How do you grip a protein surface that is part greasy, part polar and part exposed backbone? This site on a thioesterase domain-containing protein from unclassified Betaproteobacteria offers all three, with an aromatic-bearing strand beside helices and charged side chains around the rim. The binder is a nanobody. All structures and binding effects here are computed estimates that only experiments could confirm.

Target: MQLKPLPGAQEFSWPIRVYYQHTDAGGMVFHGKYLDFMEAARAEMLQSLGFDLGEMMRRDRVIFVVHTLQITYHKPALLNDLLAVTARTVEVRRARLVMEQQVRRDEEILVSAGLTLACLQGETRQPIAVPRALATKLQEQT

Starting nanobody: DVQLVESGGGLVQPGGSLRLSCAASESNFSIYSMAWYRQGPGEQRELVAVIPSRGETLYADSVKGRFTISRDNAKNMVYLLMSNLRPEDTAVYYCNRLGLGPWGQGTQVTVSS

Predicted starting complex, target first:
Amino acid sequence: MQLKPLPGAQEFSWPIRVYYQHTDAGGMVFHGKYLDFMEAARAEMLQSLGFDLGEMMRRDRVIFVVHTLQITYHKPALLNDLLAVTARTVEVRRARLVMEQQVRRDEEILVSAGLTLACLQGETRQPIAVPRALATKLQEQT
Amino acid sequence: DVQLVESGGGLVQPGGSLRLSCAASESNFSIYSMAWYRQGPGEQRELVAVIPSRGETLYADSVKGRFTISRDNAKNMVYLLMSNLRPEDTAVYYCNRLGLGPWGQGTQVTVSS
Repeated sequence: MQLKPLPGAQEFSWPIRVYYQHTDAGGMVFHGKYLDFMEAARAEMLQSLGFDLGEMMRRDRVIFVVHTLQITYHKPALLNDLLAVTARTVEVRRARLVMEQQVRRDEEILVSAGLTLACLQGETRQPIAVPRALATKLQEQT
Repeated sequence: DVQLVESGGGLVQPGGSLRLSCAASESNFSIYSMAWYRQGPGEQRELVAVIPSRGETLYADSVKGRFTISRDNAKNMVYLLMSNLRPEDTAVYYCNRLGLGPWGQGTQVTVSS
């Protein structure tokens, strides 16, 4: 799946500097490290909407887990790059979030991903509804 | 949503300094990560500096060592101190919550010899 860049003005984007520990011997970011970058961006997006993942787990007994992921590695990120890691909500379902994320260097798309998160009750791991306040905020972003 | 008003721009000679200000309307400002962006004529908006709600500040390579981002949570303000300005720093400067919410009108900075 190849994703186009999102329209400009209201796209959440988290900056990440590539350090040596992110790279392999060739100076390129490990393919799995992009998943860490994308998770960080999702966490920061929720924080910026007023929702702390730690509080959600502790107080609301809600967790999010990656249910599906499709990822395309177009070009490598390199040591010292300043990356923009985007996060956009495509759809809010009762117990799922559909999201698209990109890793960019300037305007160049390096990695693109489509993913579905499952909203689970933390103890039973059964699907539960996305908290209403969060669902409302995410739907405003679609 | 949070409303943001940029100010402090102006015309300055190369090597000069300016301090930009960003006033936020919301009282719970301290929980937000904030950033400055700029957009030159015919260019796309680019990141300049980030001041996270927690963690270290981060700068674009083109401004590192010359610009300093700071915040005053008690006053709901974010600042960008720009030093040793160059003609390529000419742009409209914007503050924003990392791309969330509406963009303001920005403040024009013009560096002209």

Numbering runs sequentially along each chain, without an antibody scheme. Initially, the binder's CDR3 loop makes backbone hydrogen bonds to target E11 and S13, CDR1 rests against target W14 and S48, and CDR2 covers target P15. Each candidate adds mutations to the parent, the best design so far.

## Candidate 1

Would I31N+V50S+L98M make the nanobody bind any differently?

Prediction: Yes, more strongly.

In CDR3, methionine keeps leucine's contacts with target F12, S13 and W14 and also reaches P15, which the new serine in CDR2 largely vacates. Binder position 31 grazes target Q47 either way. Methionine's reach may help, but the mutations share the credit. This becomes the parent.

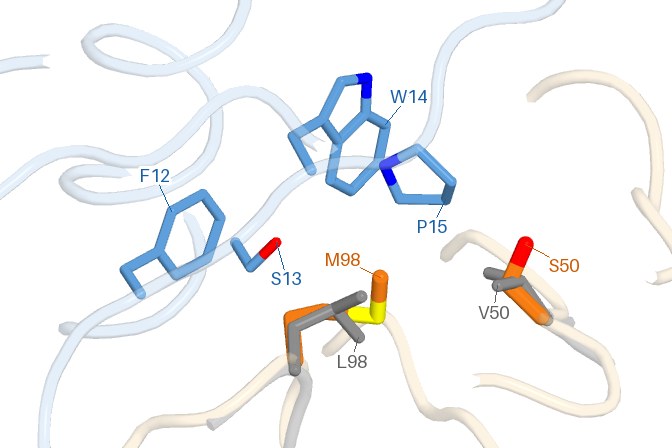
L98M and V50S beside target F12 to P15, with old side chains gray, new ones orange and target residues blue. Only one of the repeated predictions is pictured each time, with dashes for its possible hydrogen bonds; the description keeps to bonds found in a majority of the models.

## Candidate 2

Is Y59L+G99F beneficial, detrimental or neutral?

Prediction: Strongly detrimental.

Where glycine only skimmed the surface, phenylalanine presses against target Q10, F12, M45, L49 and Q141. But the nanobody shifts, its L100 leaves target F12 and S48, and its residue 59 loses a backbone hydrogen bond to target R17. The added bulk may displace better contacts.

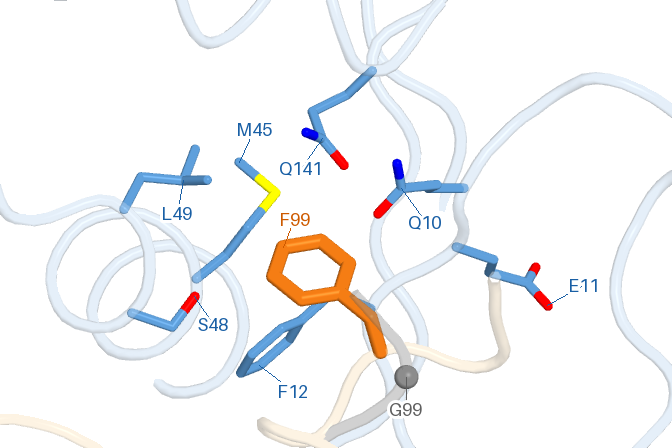
G99F among target Q10, F12, M45, L49 and Q141.

## Candidate 3

Would M98F+G101R be a step backward?

Prediction: No, more like standing still.

Phenylalanine preserves methionine's contacts. Arginine replaces an unengaged CDR3 glycine and hydrogen-bonds to the backbone of target E140, Q141 and T142. The contacts don't explain why this brings no gain. The parent stays.

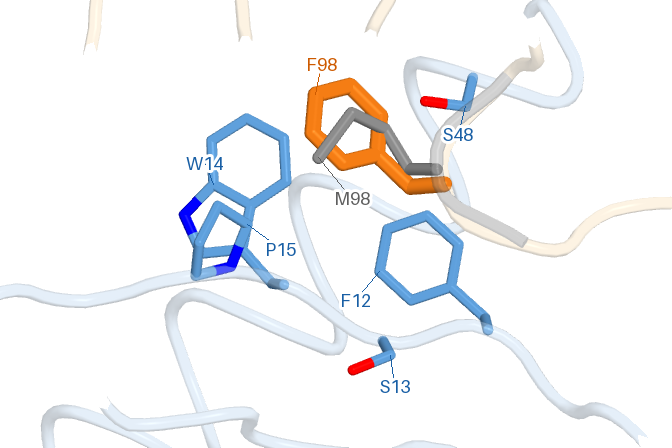
M98F beside target F12, W14 and P15.

## Candidate 4

Does N31S+Y32F+S33L bind more strongly?

Prediction: No, it appears to bind far more weakly.

No reliable binding arrangement emerges. In the parent's CDR1, Y32 lies against target S48 and S33 against target W14. Losing both hydroxyls, or crowding the tryptophan with leucine, could be responsible.

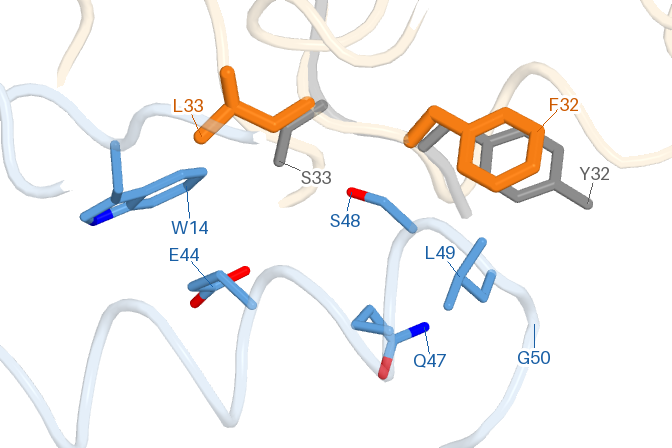
Y32F and S33L overlaid on the parent's pose, near target W14, E44 and S48.

## Candidate 5

Would Y59L+L100V change binding?

Prediction: Yes, it becomes much weaker.

This time binder residue 59 keeps its backbone bond to target R17. Valine at 100 still touches target F12 but loses S48 and L49. It may be too short to bridge strand and helix, although removing the tyrosine could also matter.

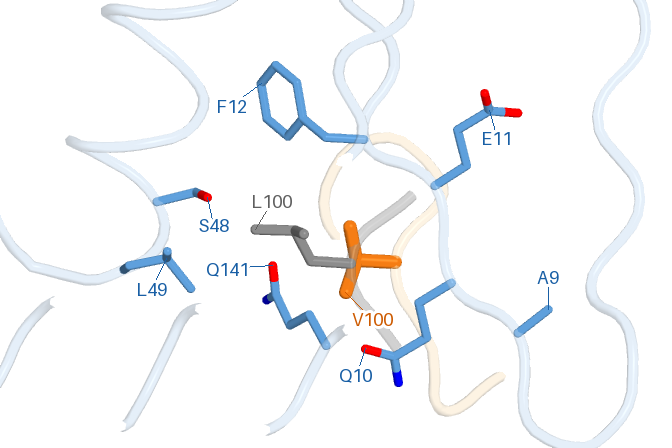
L100V near target F12, S48 and L49.

## Candidate 6

Which label fits Y32H+L100G: beneficial, detrimental or neutral?

Prediction: Detrimental, by a wide margin.

Glycine removes the side chain that covered target F12, S48 and L49, while histidine shrinks the ring beside S48. The nanobody cannot be placed with confidence, plausibly because so much nonpolar contact is gone.

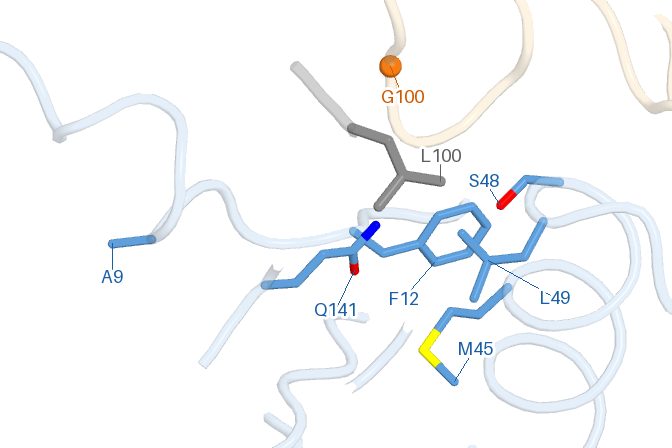
L100G beside target F12, M45, S48 and L49.

## Candidate 7

Would L58E+M98L set the binder back?

Prediction: Yes, binding worsens sharply.

The complex has no dependable geometry. Leucine at 98 was accommodated in the starting design, so suspicion falls on L58E, which puts a charge where CDR2 lay against the nonpolar ring of target P15.

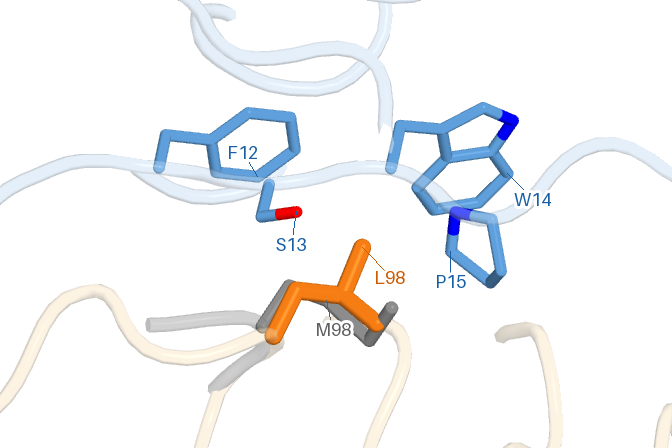
M98L overlaid on the parent's pose, beside target F12 to P15.

## Candidate 8

Is Y32F+M98G a stronger binder?

Prediction: No, it looks far weaker.

Glycine keeps the backbone bond to target S13 but cannot cover F12, W14 and P15. Binder residues 32 and 100 also lose their packing against target S48. New contacts with target I16, R17 and E44 apparently cannot compensate.

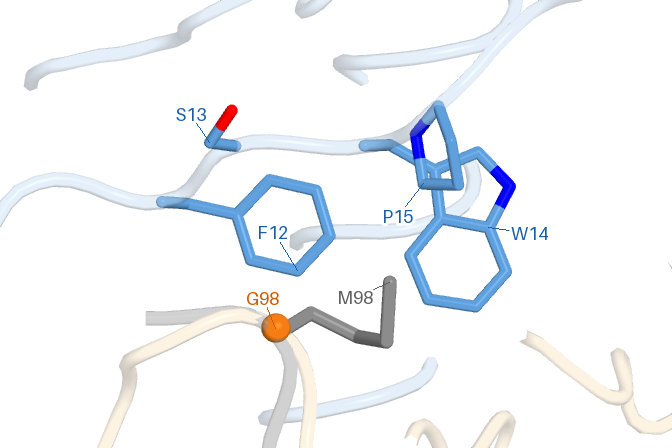
M98G beside target F12 to P15.

## Candidate 9

Would Y32N+L58M+L100Y bind differently from the parent?

Prediction: Yes, far more weakly.

Three packing residues change at once, and no convincing complex results. Tyrosine may be too large for leucine's place between target F12 and L49, but altered packing at target S48 or P15 could also contribute.

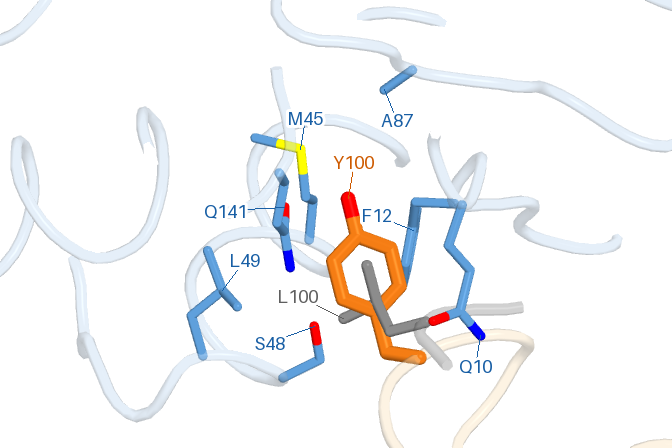
L100Y among target F12, M45, L49 and Q141.

## Candidate 10

Is S33W+S50V+L100R helpful, harmful or neutral?

Prediction: Very harmful.

The binder's placement is uncertain. Valine merely restores a starting residue, so the likelier problems are tryptophan crowding target W14 and arginine bringing charge to greasy target F12 and L49.

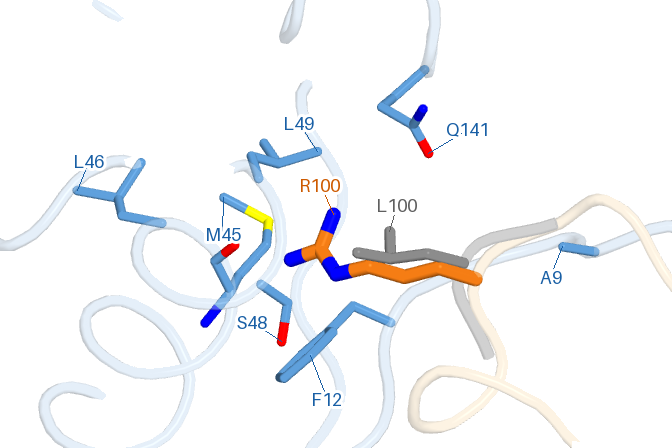
L100R overlaid on the parent's pose, near target F12, M45 and L49.

## Candidate 11

Would S53R+G101R be a step backward?

Prediction: No, a step forward.

Neither position held the target steadily before. Now R53 in CDR2 forms a salt bridge with target E44 and lies against Q47, while binder R101 again bonds to the backbone of target E140 to T142. Binder L100 also gains target Q141. Long, positive side chains seem suited to these oxygen-rich edges. This becomes the parent.

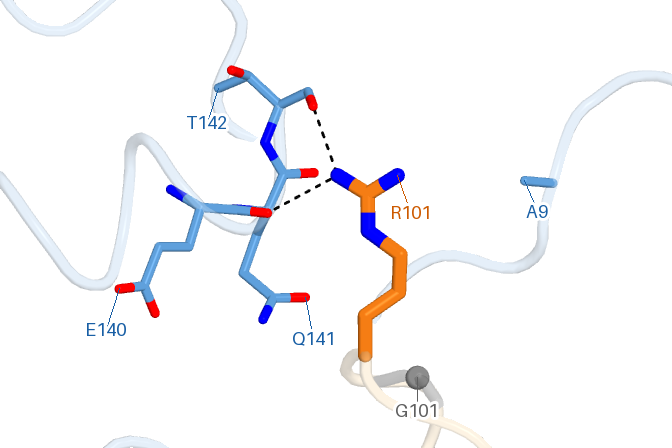
G101R beside target E140, Q141 and T142.

## Candidate 12

Does S33N+R53S+M98F bind more tightly?

Prediction: No, it appears to bind more weakly.

Asparagine adds hydrogen bonds to target E44 and S48, and phenylalanine keeps methionine's contacts. However, serine gives up the salt bridge to target E44, and CDR2 loses hydrogen bonds to target R17 and Y19. The losses may outweigh the additions.

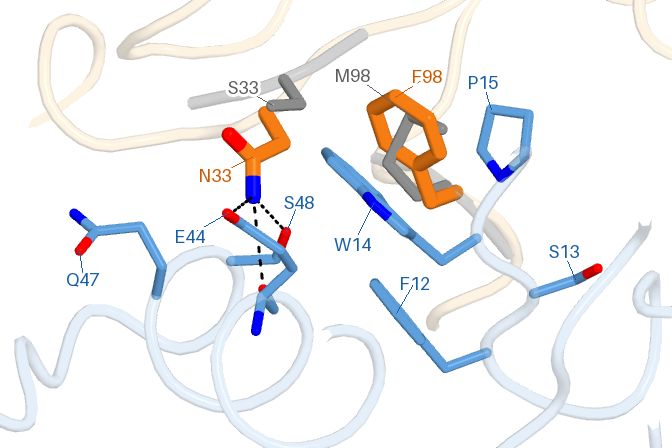
M98F and S33N near target F12, W14, E44 and S48.

## Candidate 13

Would S33A+L58V make any difference to binding?

Prediction: No, essentially none.

Alanine still meets target W14, and valine touches target L82 as well as P15. Binder R53 trades its salt bridge for a hydrogen bond to target Q47, suggesting that the bridge itself is dispensable. The parent stays.

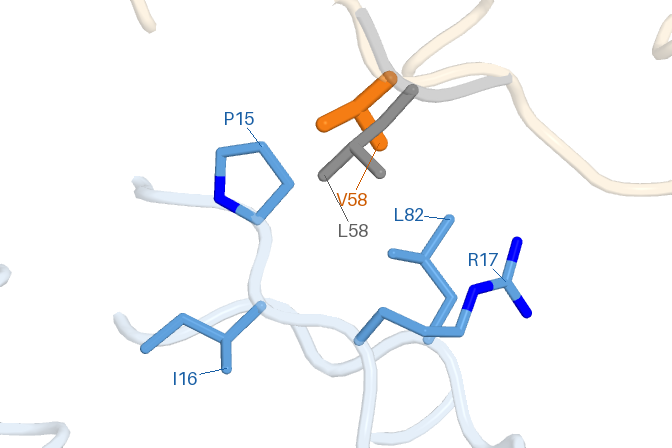
L58V near target P15, R17 and L82.

## Candidate 14

Is N31S+M98N beneficial, detrimental or neutral?

Prediction: Neutral.

Binder residue 31 still only brushes target Q47. Asparagine at 98 keeps target F12 and W14, loses P15 and adds a hydrogen bond to the S13 backbone, perhaps an even exchange. Neither mutation is kept.

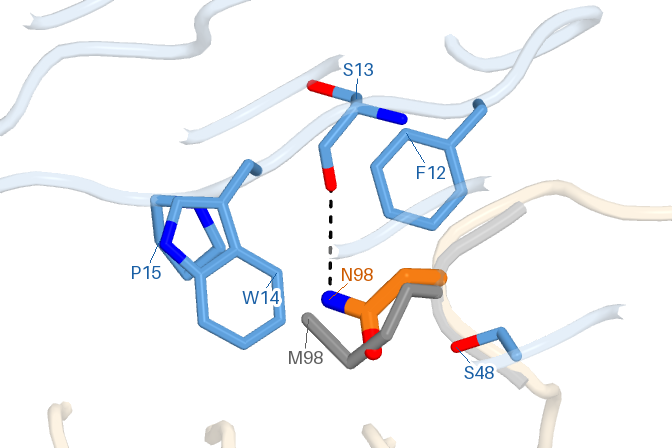
M98N beside target F12, S13, W14 and P15.

## Candidate 15

Would S33L+G99A be a setback?

Prediction: Yes, binding worsens greatly.

Both mutations enlarge small residues, one against target W14 and the other alongside target Q10 to F12. No trustworthy pose emerges. Crowding is plausible, as is a need for glycine's backbone flexibility.

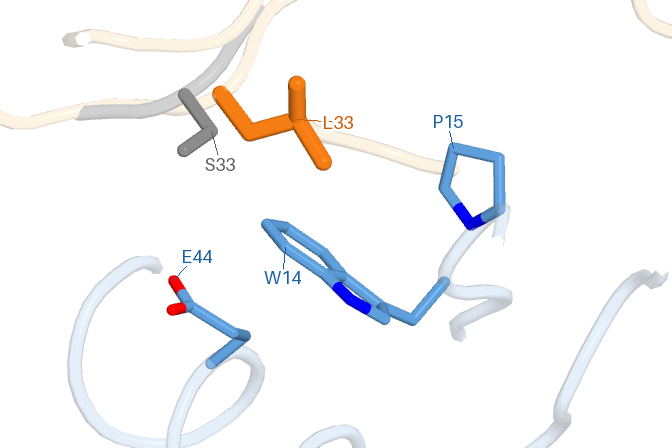
S33L near target W14, P15 and E44.

## Candidate 16

Does P52R+M98F bind more strongly?

Prediction: Yes, it appears to.

Arginine takes over proline's contact with target W14, and phenylalanine covers target F12, W14 and P15 as methionine did. Binder N31 gains a backbone bond to target Q47, and binder L58 reaches target L82. Both new side chains suit aromatic neighbors, though earlier candidates containing M98F brought no gain, hinting that P52R or the pairing matters. This becomes the parent.

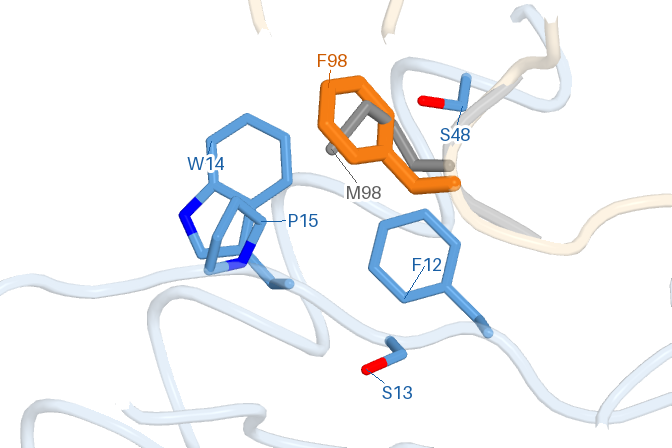
M98F against target F12, W14 and P15.

## Candidate 17

Would N31I+R53Y+L58E alter binding?

Prediction: Yes, it becomes far weaker.

No clear docking geometry remains. Isoleucine restores a starting residue, but tyrosine cannot pair its charge with target E44 as arginine did, being neutral, and glutamate again replaces a nonpolar contact with target P15. Either could hurt.

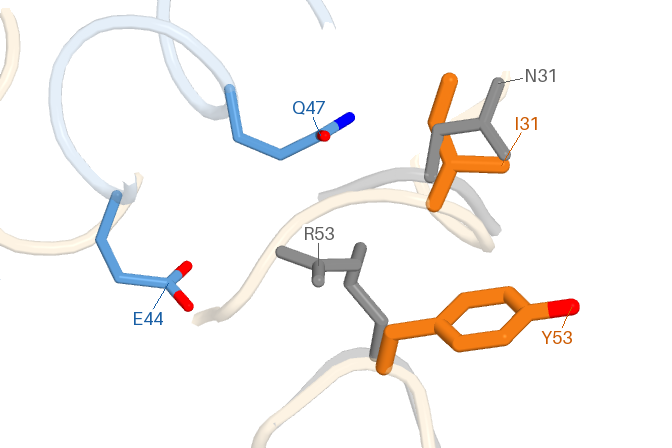
R53Y and N31I overlaid on the parent's pose, near target E44 and Q47.

## What this target wants

The best design is candidate 16, predicted to bind far better than the start. Relative to that start, it carries I31N+V50S+P52R+S53R+L98F+G101R.

Final nanobody: DVQLVESGGGLVQPGGSLRLSCAASESNFSNYSMAWYRQGPGEQRELVASIRRRGETLYADSVKGRFTISRDNAKNMVYLLMSNLRPEDTAVYYCNRFGLRPWGQGTQVTVSS

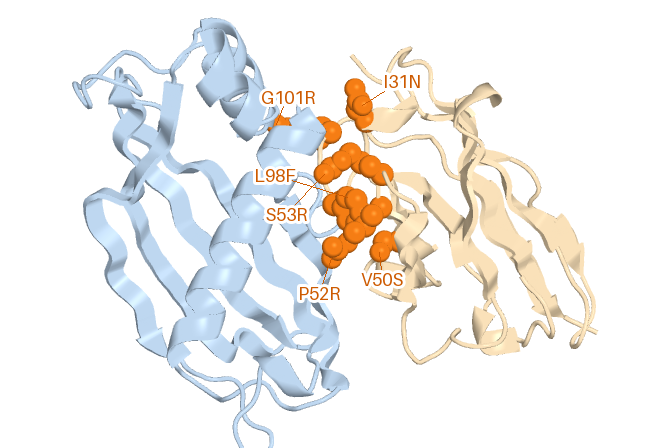
The final complex, with the target pale blue, the binder pale orange and side chains changed from the start as orange spheres.

Because mutations always came in groups, single-position preferences are inferences. The predictions favor a CDR3 that pairs with the backbone of target S13 and covers F12 and W14. Binder position 98 accepts phenylalanine, methionine or even asparagine for that job. Position 100 looks stricter, favoring leucine to span target F12, S48 and L49, with glycine beside it at 99.

Around this core, the predictions favor a binder with tyrosine at 32 against target S48, serine or alanine at 33 against target W14, and leucine or valine at 58 over target P15. Binder Y59 and D61 hold target R17. Arginines at 52, 53 and 101 reach target W14, E44 and the backbone of E140 to T142, respectively.

The changes to avoid in the binder are those that accompany the largest predicted losses: bulk at 33 or 99, glutamate at 58, glycine at 98, and replacement of Y32, Y59 or L100.